Designing a minibinder against a Hymenobacter STAS/SEC14 domain-containing protein

This site poses a problem of mixed chemistry. Its helices, strands and loops present prolines, leucines and other greasy residues alongside charged and polar side chains. A binder has to cover the nonpolar patches without leaving polar groups buried and unpaired.

The target is a STAS/SEC14 domain-containing protein from Hymenobacter, possibly just one domain of it: MALGKLRVHFRNAAGQVLEQPTGRYIIIRYTNGPRRFADLQTLLGHGKQLLALRQWHKVVGDHRRMTPFTPAESAWVTDCWLSMPRTRMREFFGAVLLPADVLGRIPTEQAEGEAIANALTYRLFAEESEAAAWLEQLP

The starting design is a helical minibinder of 83 residues: MLLDFEKLEAMESVDEMYKYVSEKYEDIVNSDDIEDALDTIQKALTFFSKLAENNDLSDSDQLIVMKIIFQLYSALWAVVKRS

Every structure here is predicted, and every verdict on binding is computed from those structures, with nothing measured.

At the start, the binder's helix 4 supplies most of the interface, helix 3 meets the target's Arg105, Pro107 and Gln110, and helix 2 reaches its Pro71. Each candidate makes one swap in the running best, which begins as the starting design.

Q: Is the S74P candidate predicted to improve on the running best?

A: No, it comes out roughly equal. The binder's Ser74, in helix 4, hydrogen-bonds to the target's own Ser74. Proline gives up that bond and rests against the target's Pro68 and Phe69. The new nonpolar contact may offset the lost bond and the strain proline usually puts on a helix. Serine stays.

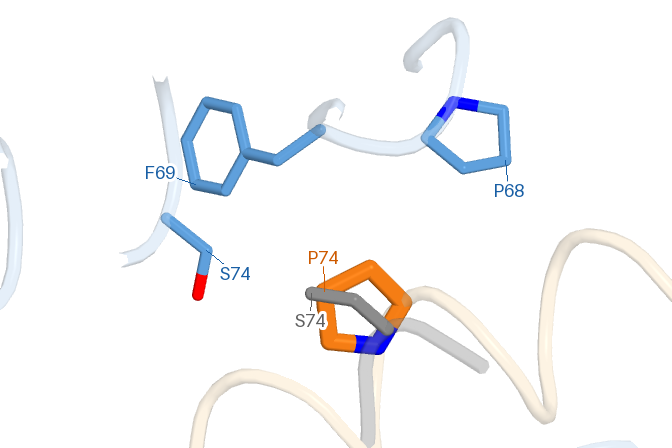
S74P is shown near the target's Pro68, Phe69 and Ser74, with the old side chain gray, the new one orange and target residues blue. In every panel, a dashed line is a polar contact in that particular model; the text counts only contacts that most of the models share.

Q: Rate T46S in the prediction: helps, hurts, or neutral?

A: It hurts. The binder's Thr46, in helix 3, only grazes the target's Pro107 and Gln110, and serine makes no lasting contact. The backbone of neighbouring Leu45 also loses its hydrogen bond to Gln110. Threonine's methyl group may help seat this stretch of helix, so threonine is kept.

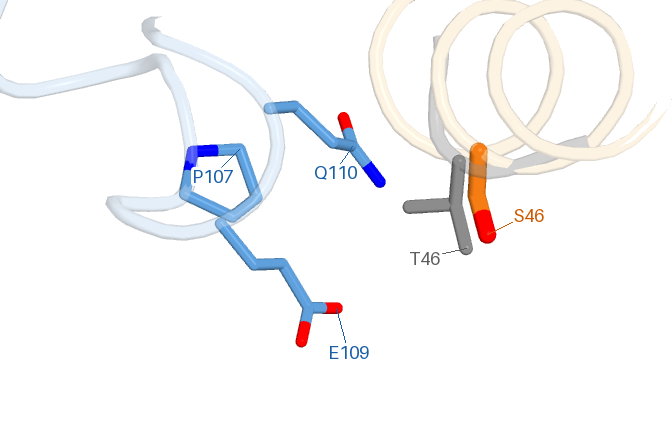
T46S is shown with the target's Pro107, Glu109 and Gln110.

Q: Is L45A predicted to make the binder stickier toward the target?

A: No, likely less sticky. Leu45, in binder helix 3, lies against the target's Pro107 while its backbone bonds to Gln110. Alanine merely brushes Gln110. The binder's Thr46 gains a hydrogen bond to Gln110, but its Ser49 loses one, and its Gln42 and Met66 ease away from the target's Arg105 and Ala117. Alanine seems too short to fill this space, and the swap is dropped.

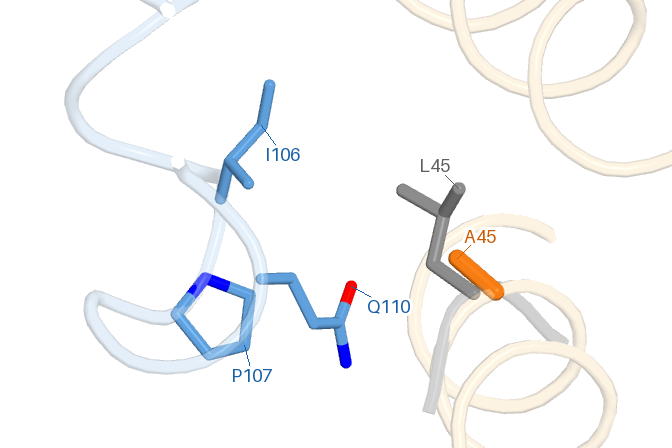
L45A is shown with the target's Ile106, Pro107 and Gln110.

Q: Going by the prediction, can I order Y25L without losing binding?

A: Yes, binding is expected to hold steady. Leucine covers the target's Pro71 from helix 2, as tyrosine does, suggesting that an aromatic ring is optional. Elsewhere, gains such as binder Phe70 with target Leu82 come with losses such as binder Leu45 with target Pro107. The running best is unchanged.

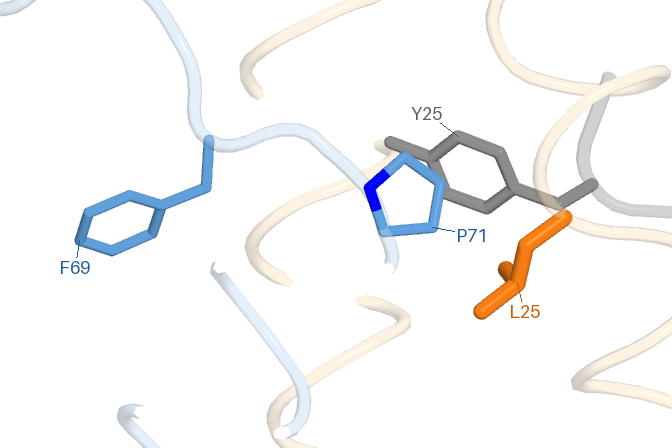
Y25L is shown with the target's Phe69 and Pro71.

Q: Would the Q71E candidate be a predicted improvement on the running best?

A: Yes, an improvement. The binder's Gln71, in helix 4, skims the target's Pro71 and Ser74, whereas glutamate settles against Pro71. The closer fit may help, but no salt bridge appears, and the contacts do not explain why a negative charge suits this spot. Q71E is carried forward.

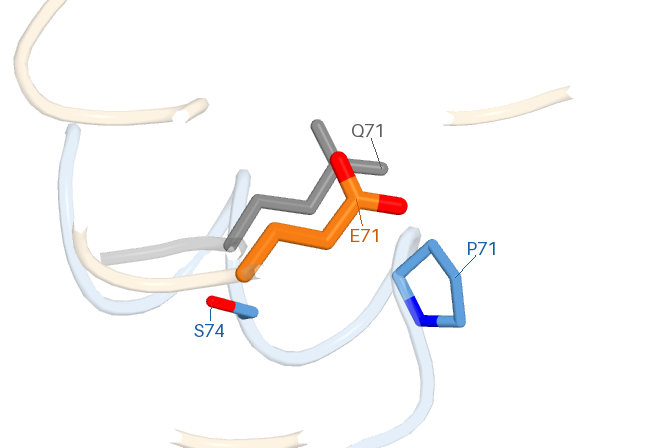
Q71E is shown with the target's Pro71 and Ser74.

Q: How does W77H rate in the prediction: helps, hurts, or neutral?

A: It helps. Trp77, in binder helix 4, touches the target's Met66, Pro68, Pro99 and Val102. Histidine lets go of Met66 and keeps the rest. The binder's Phe70 now reaches the target's Val96, though its Ser49 loses the hydrogen bond to Gln110. A smaller ring may fit between the prolines more easily and let the helix settle. W77H joins Q71E in the running best.

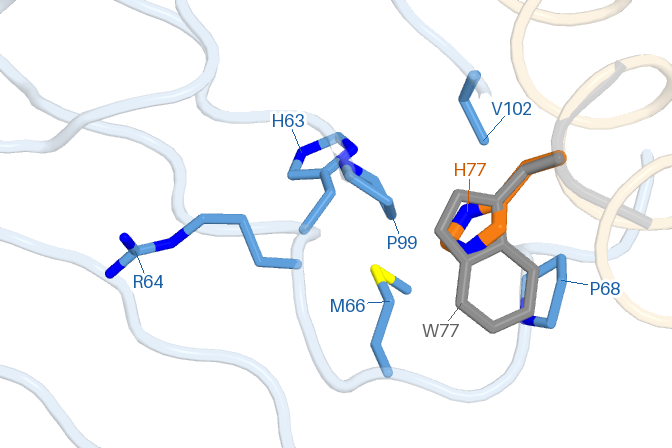
W77H is shown with the target's His63, Arg64, Met66, Pro68, Pro99 and Val102.

Q: Should we expect D59N to make the binder stickier?

A: No, predicted binding is essentially unchanged. Aspartate and asparagine at this helix 4 position both make only glancing contact with the target's Asn118, so the charge probably matters little. The binder's Gln62 also slips off the target's Ala117. Aspartate stays.

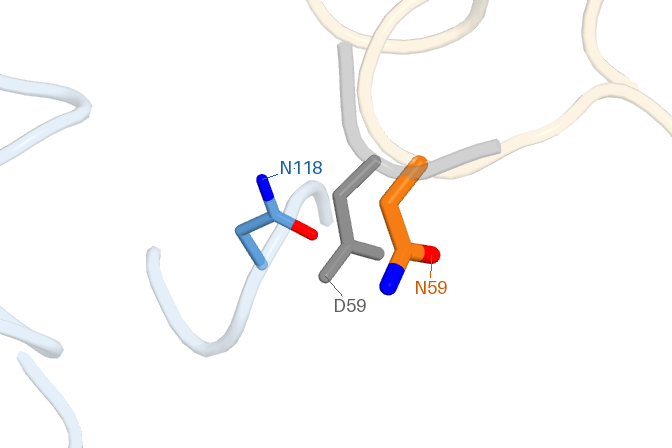
D59N is shown with the target's Asn118.

Q: Can I order K81Q with no predicted loss of binding?

A: Yes, it should hold steady. Lys81, late in binder helix 4, hydrogen-bonds to the target's Asn32 and leans on its Pro68. Glutamine keeps only the Pro68 contact, while the backbone of binder Phe70 gains a bond to the target's Ser74. The Asn32 bond appears dispensable, but the swap brings no advantage and is set aside.

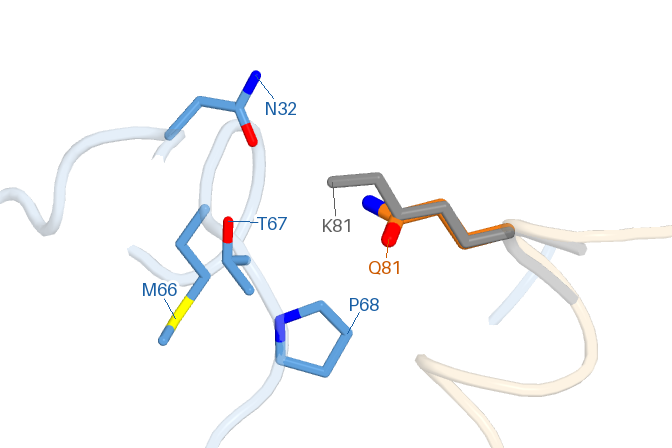
K81Q is shown with the target's Asn32, Met66, Thr67 and Pro68.

Q: Is M66N predicted to do better than the running best?

A: No, the two are about level. The binder's Met66, in helix 4, nestles against the target's Leu82, Ala117 and Tyr122. Asparagine leaves Tyr122 but hydrogen-bonds to the target's Asn118, as does the backbone of binder Leu63. These polar bonds may repay the lost nonpolar contact. Methionine remains.

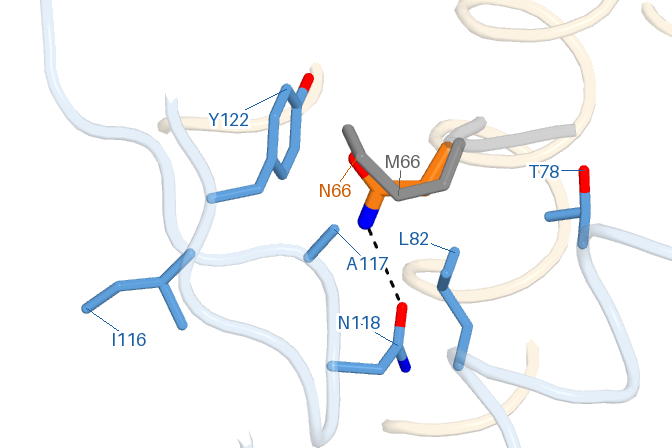
M66N is shown with the target's Thr78, Leu82, Ile116, Ala117, Asn118 and Tyr122.

Q: Rate the predicted effect of Y73D: helps, hurts, or neutral?

A: It hurts. Tyr73, in binder helix 4, lays its ring against the target's Ile106 and Leu124 and hydrogen-bonds to Gln110. Aspartate bonds to the target's Gln110 and Tyr122 but abandons both nonpolar partners. Binder helix 3 picks up contacts with the target's Glu109, and its Leu45 loses the backbone bond to Gln110. Replacing a ring with a charge beside a greasy patch is the likely cost. Tyrosine stays.

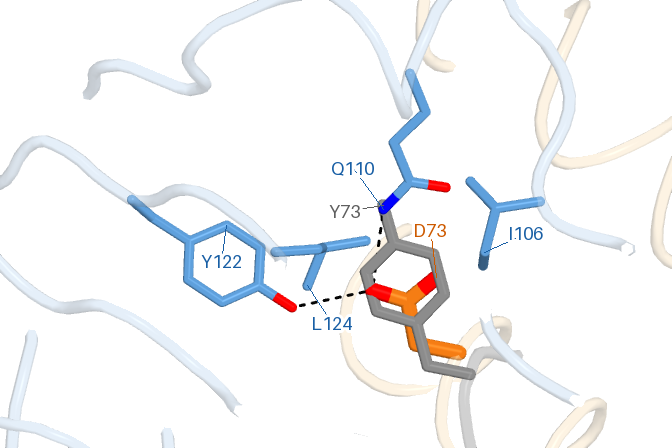
Y73D is shown with the target's Ile106, Gln110, Tyr122 and Leu124.

Q: Is A78E expected to make the binder stickier toward the target?

A: No, likely unchanged. Alanine and glutamate at this helix 4 position both touch the target's Pro68, and the acid may simply point toward solvent. The binder's Phe70 loses the target's Val96, and its Lys81 loses the bond to Asn32, at no clear cost. The swap is not adopted.

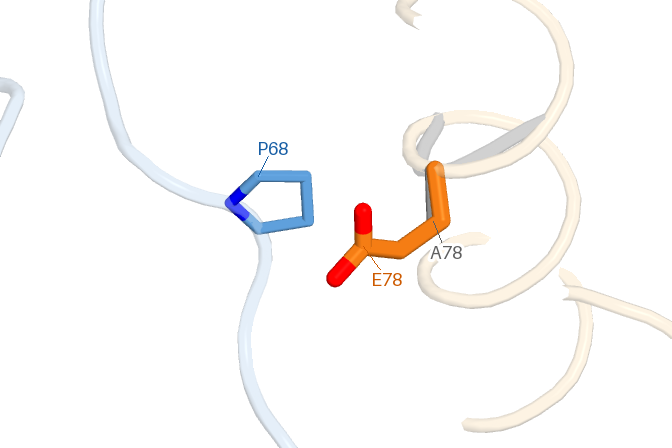
A78E is shown with the target's Pro68.

Q: Do the predictions let me order Y25F without worrying about binding?

A: Yes, predicted binding holds. In the running best, Tyr25 of helix 2 covers the target's Pro71 and hydrogen-bonds to the backbone of its Phe69. Phenylalanine lacks the hydroxyl for that bond but still covers Pro71, joined by the binder's Glu26 and Val29. As with leucine, nonpolar contact with the proline seems sufficient. Tyrosine is retained.

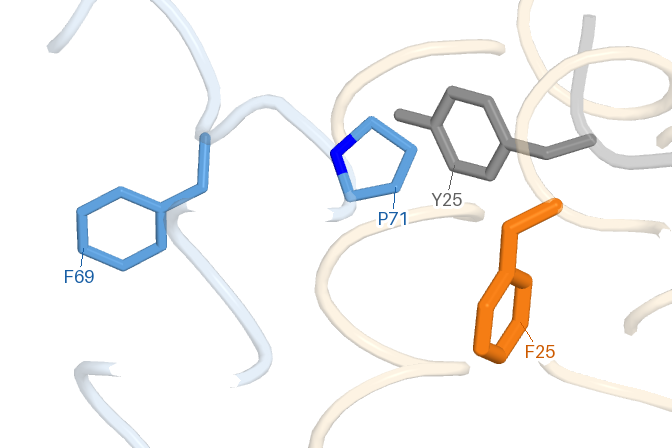
Y25F is shown with the target's Phe69 and Pro71.

Q: Does the F70Q candidate improve on the running best in the prediction?

A: No, it is roughly equal. Phe70, in binder helix 4, sits against the target's Val96 and Tyr122. Glutamine trades Val96 for the target's Thr78 and hydrogen-bonds to Tyr122. Since tyrosine offers both a ring and a hydroxyl, it can plausibly accept either kind of neighbour. Phenylalanine stays.

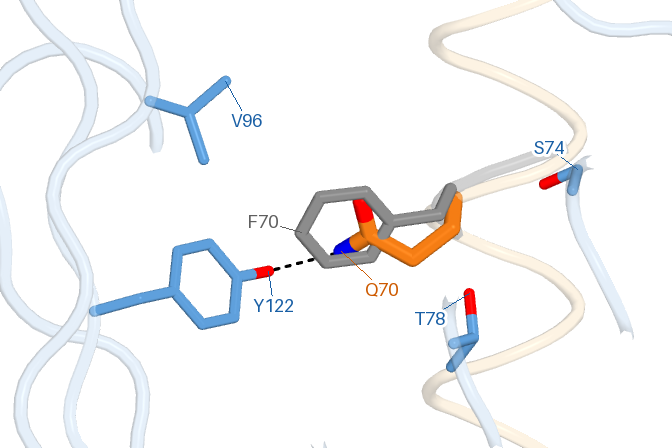
F70Q is shown with the target's Ser74, Thr78, Val96 and Tyr122.

Q: Is L76W predicted to help, hurt, or be neutral?

A: It hurts. Leu76, in binder helix 4, fits against the target's Val102, Arg105 and Ile106. Tryptophan keeps the latter two and hydrogen-bonds to the backbone of Val102. On helix 3, however, the binder's Gln42 loses its bond to the Arg105 backbone, and Leu45 loses both Pro107 and its bond to Gln110. The bulky ring probably pushes that helix out of place. Leucine is kept.

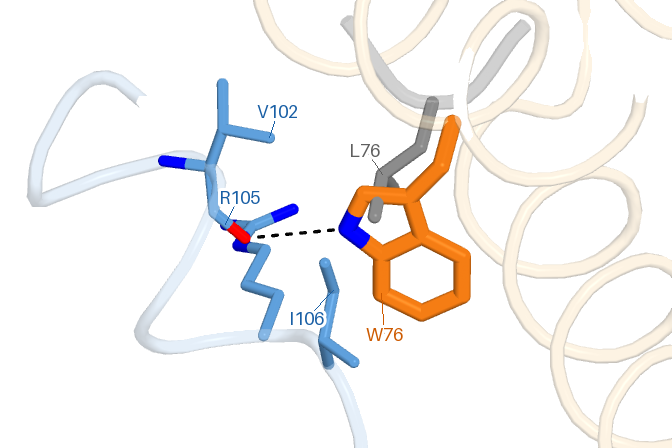
L76W is shown with the target's Val102, Arg105 and Ile106.

Q: Is K67R likely to give a stickier binder in the prediction?

A: No, likely much the same. Lys67, in binder helix 4, lies along the target's Thr78 and forms a salt bridge with its Asp79. Arginine preserves both and also reaches the target's Ala75. Either long, positive side chain seems to serve, and lysine remains.

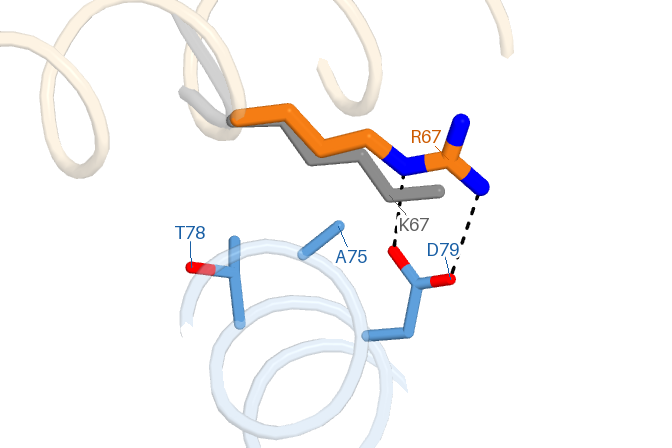
K67R is shown with the target's Ala75, Thr78 and Asp79.

Q: Can I order L76I and expect to keep binding?

A: Yes, it is predicted to hold steady. Isoleucine keeps leucine's contacts with the target's Arg105 and Ile106 but loses Val102. The binder's Tyr73 drops its bond to Gln110, yet the helix 3 contacts that tryptophan disturbs survive. This suggests that size matters more here than branching. The running best keeps leucine.

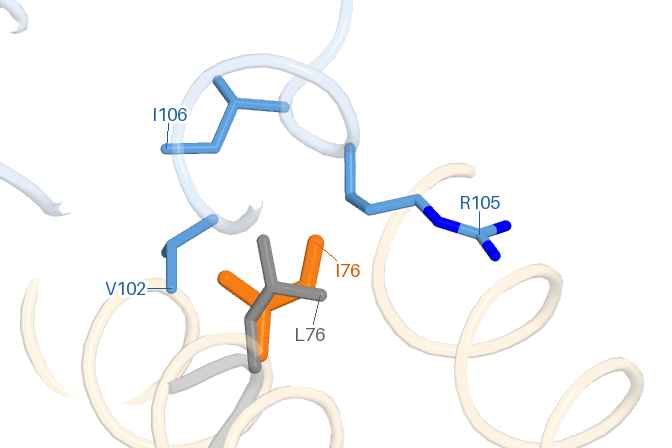
L76I is shown with the target's Val102, Arg105 and Ile106.

Q: Is the L45Y candidate a predicted improvement on the running best?

A: No, it is a large step backward. Tyrosine leans on the target's Gln110 but loses leucine's contact with Pro107 and the backbone bond to Gln110. The binder's Tyr73 also stops bonding to Gln110, and its Gln62 and Phe70 lose the target's Ala117 and Val96. Taken with the alanine result, this suggests a space sized for leucine, which stays.

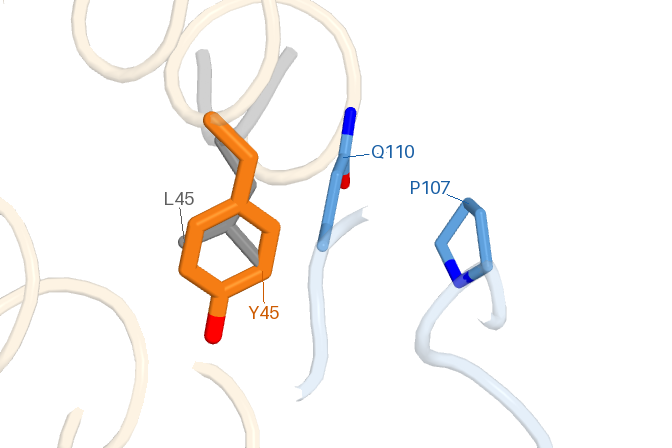
L45Y is shown with the target's Pro107 and Gln110.

Q: Rate M66Q by its predicted binding: helps, hurts, or neutral?

A: Neutral. Glutamine keeps methionine's contacts with the target's Leu82, Ala117 and Tyr122 and adds a hydrogen bond to Tyr122. As with asparagine, an amide seems acceptable here when it finds a polar partner. The swap is not carried forward.

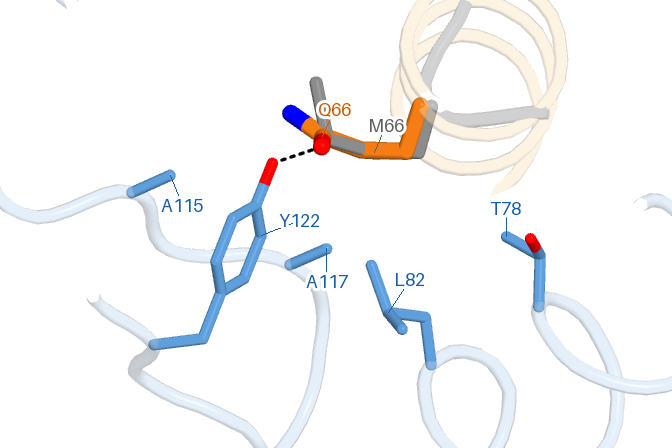
M66Q is shown with the target's Thr78, Leu82, Ala115, Ala117 and Tyr122.

The best design overall carries Q71E and W77H. It is predicted to bind far better than the start, and its interface is modelled with confidence.

Its sequence is: MLLDFEKLEAMESVDEMYKYVSEKYEDIVNSDDIEDALDTIQKALTFFSKLAENNDLSDSDQLIVMKIIFELYSALHAVVKRS

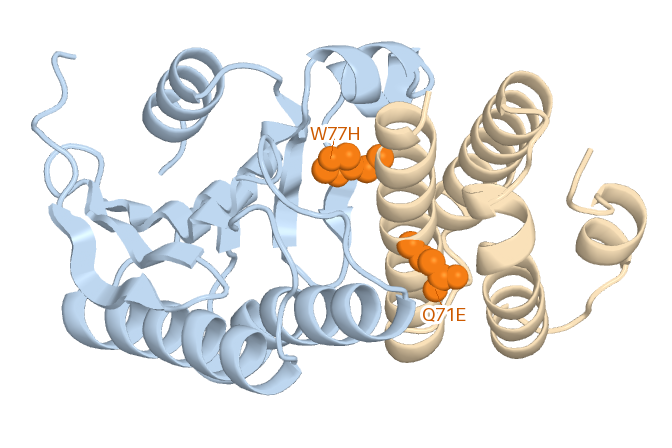
The final complex is shown with the target pale blue, the binder pale orange and the side chains that differ from the start as orange spheres.

For this target, the predictions favor well-sized nonpolar side chains at the heart of the interface: binder Leu45 against the target's Pro107, Tyr73 over its Ile106 and Leu124, and leucine or isoleucine at 76 beside its Arg105 and Ile106. They also favor keeping Thr46 and the bond from the Leu45 backbone to the target's Gln110, which is missing from every candidate predicted to bind worse. Along helix 4, they prefer glutamate to glutamine at 71, by the target's Pro71, and histidine to tryptophan at 77, between its Pro68 and Pro99.

Other binder positions allow more choice. Position 25 takes leucine or an aromatic ring, 67 takes either lysine or arginine opposite the target's Asp79, and 66 and 70 accept amides that find hydrogen-bond partners. The swaps tried at 59, 74, 78 and 81 make little predicted difference. The changes to avoid are a much smaller or bulkier residue at 45, serine at 46, aspartate in place of the ring at 73, and tryptophan at 76.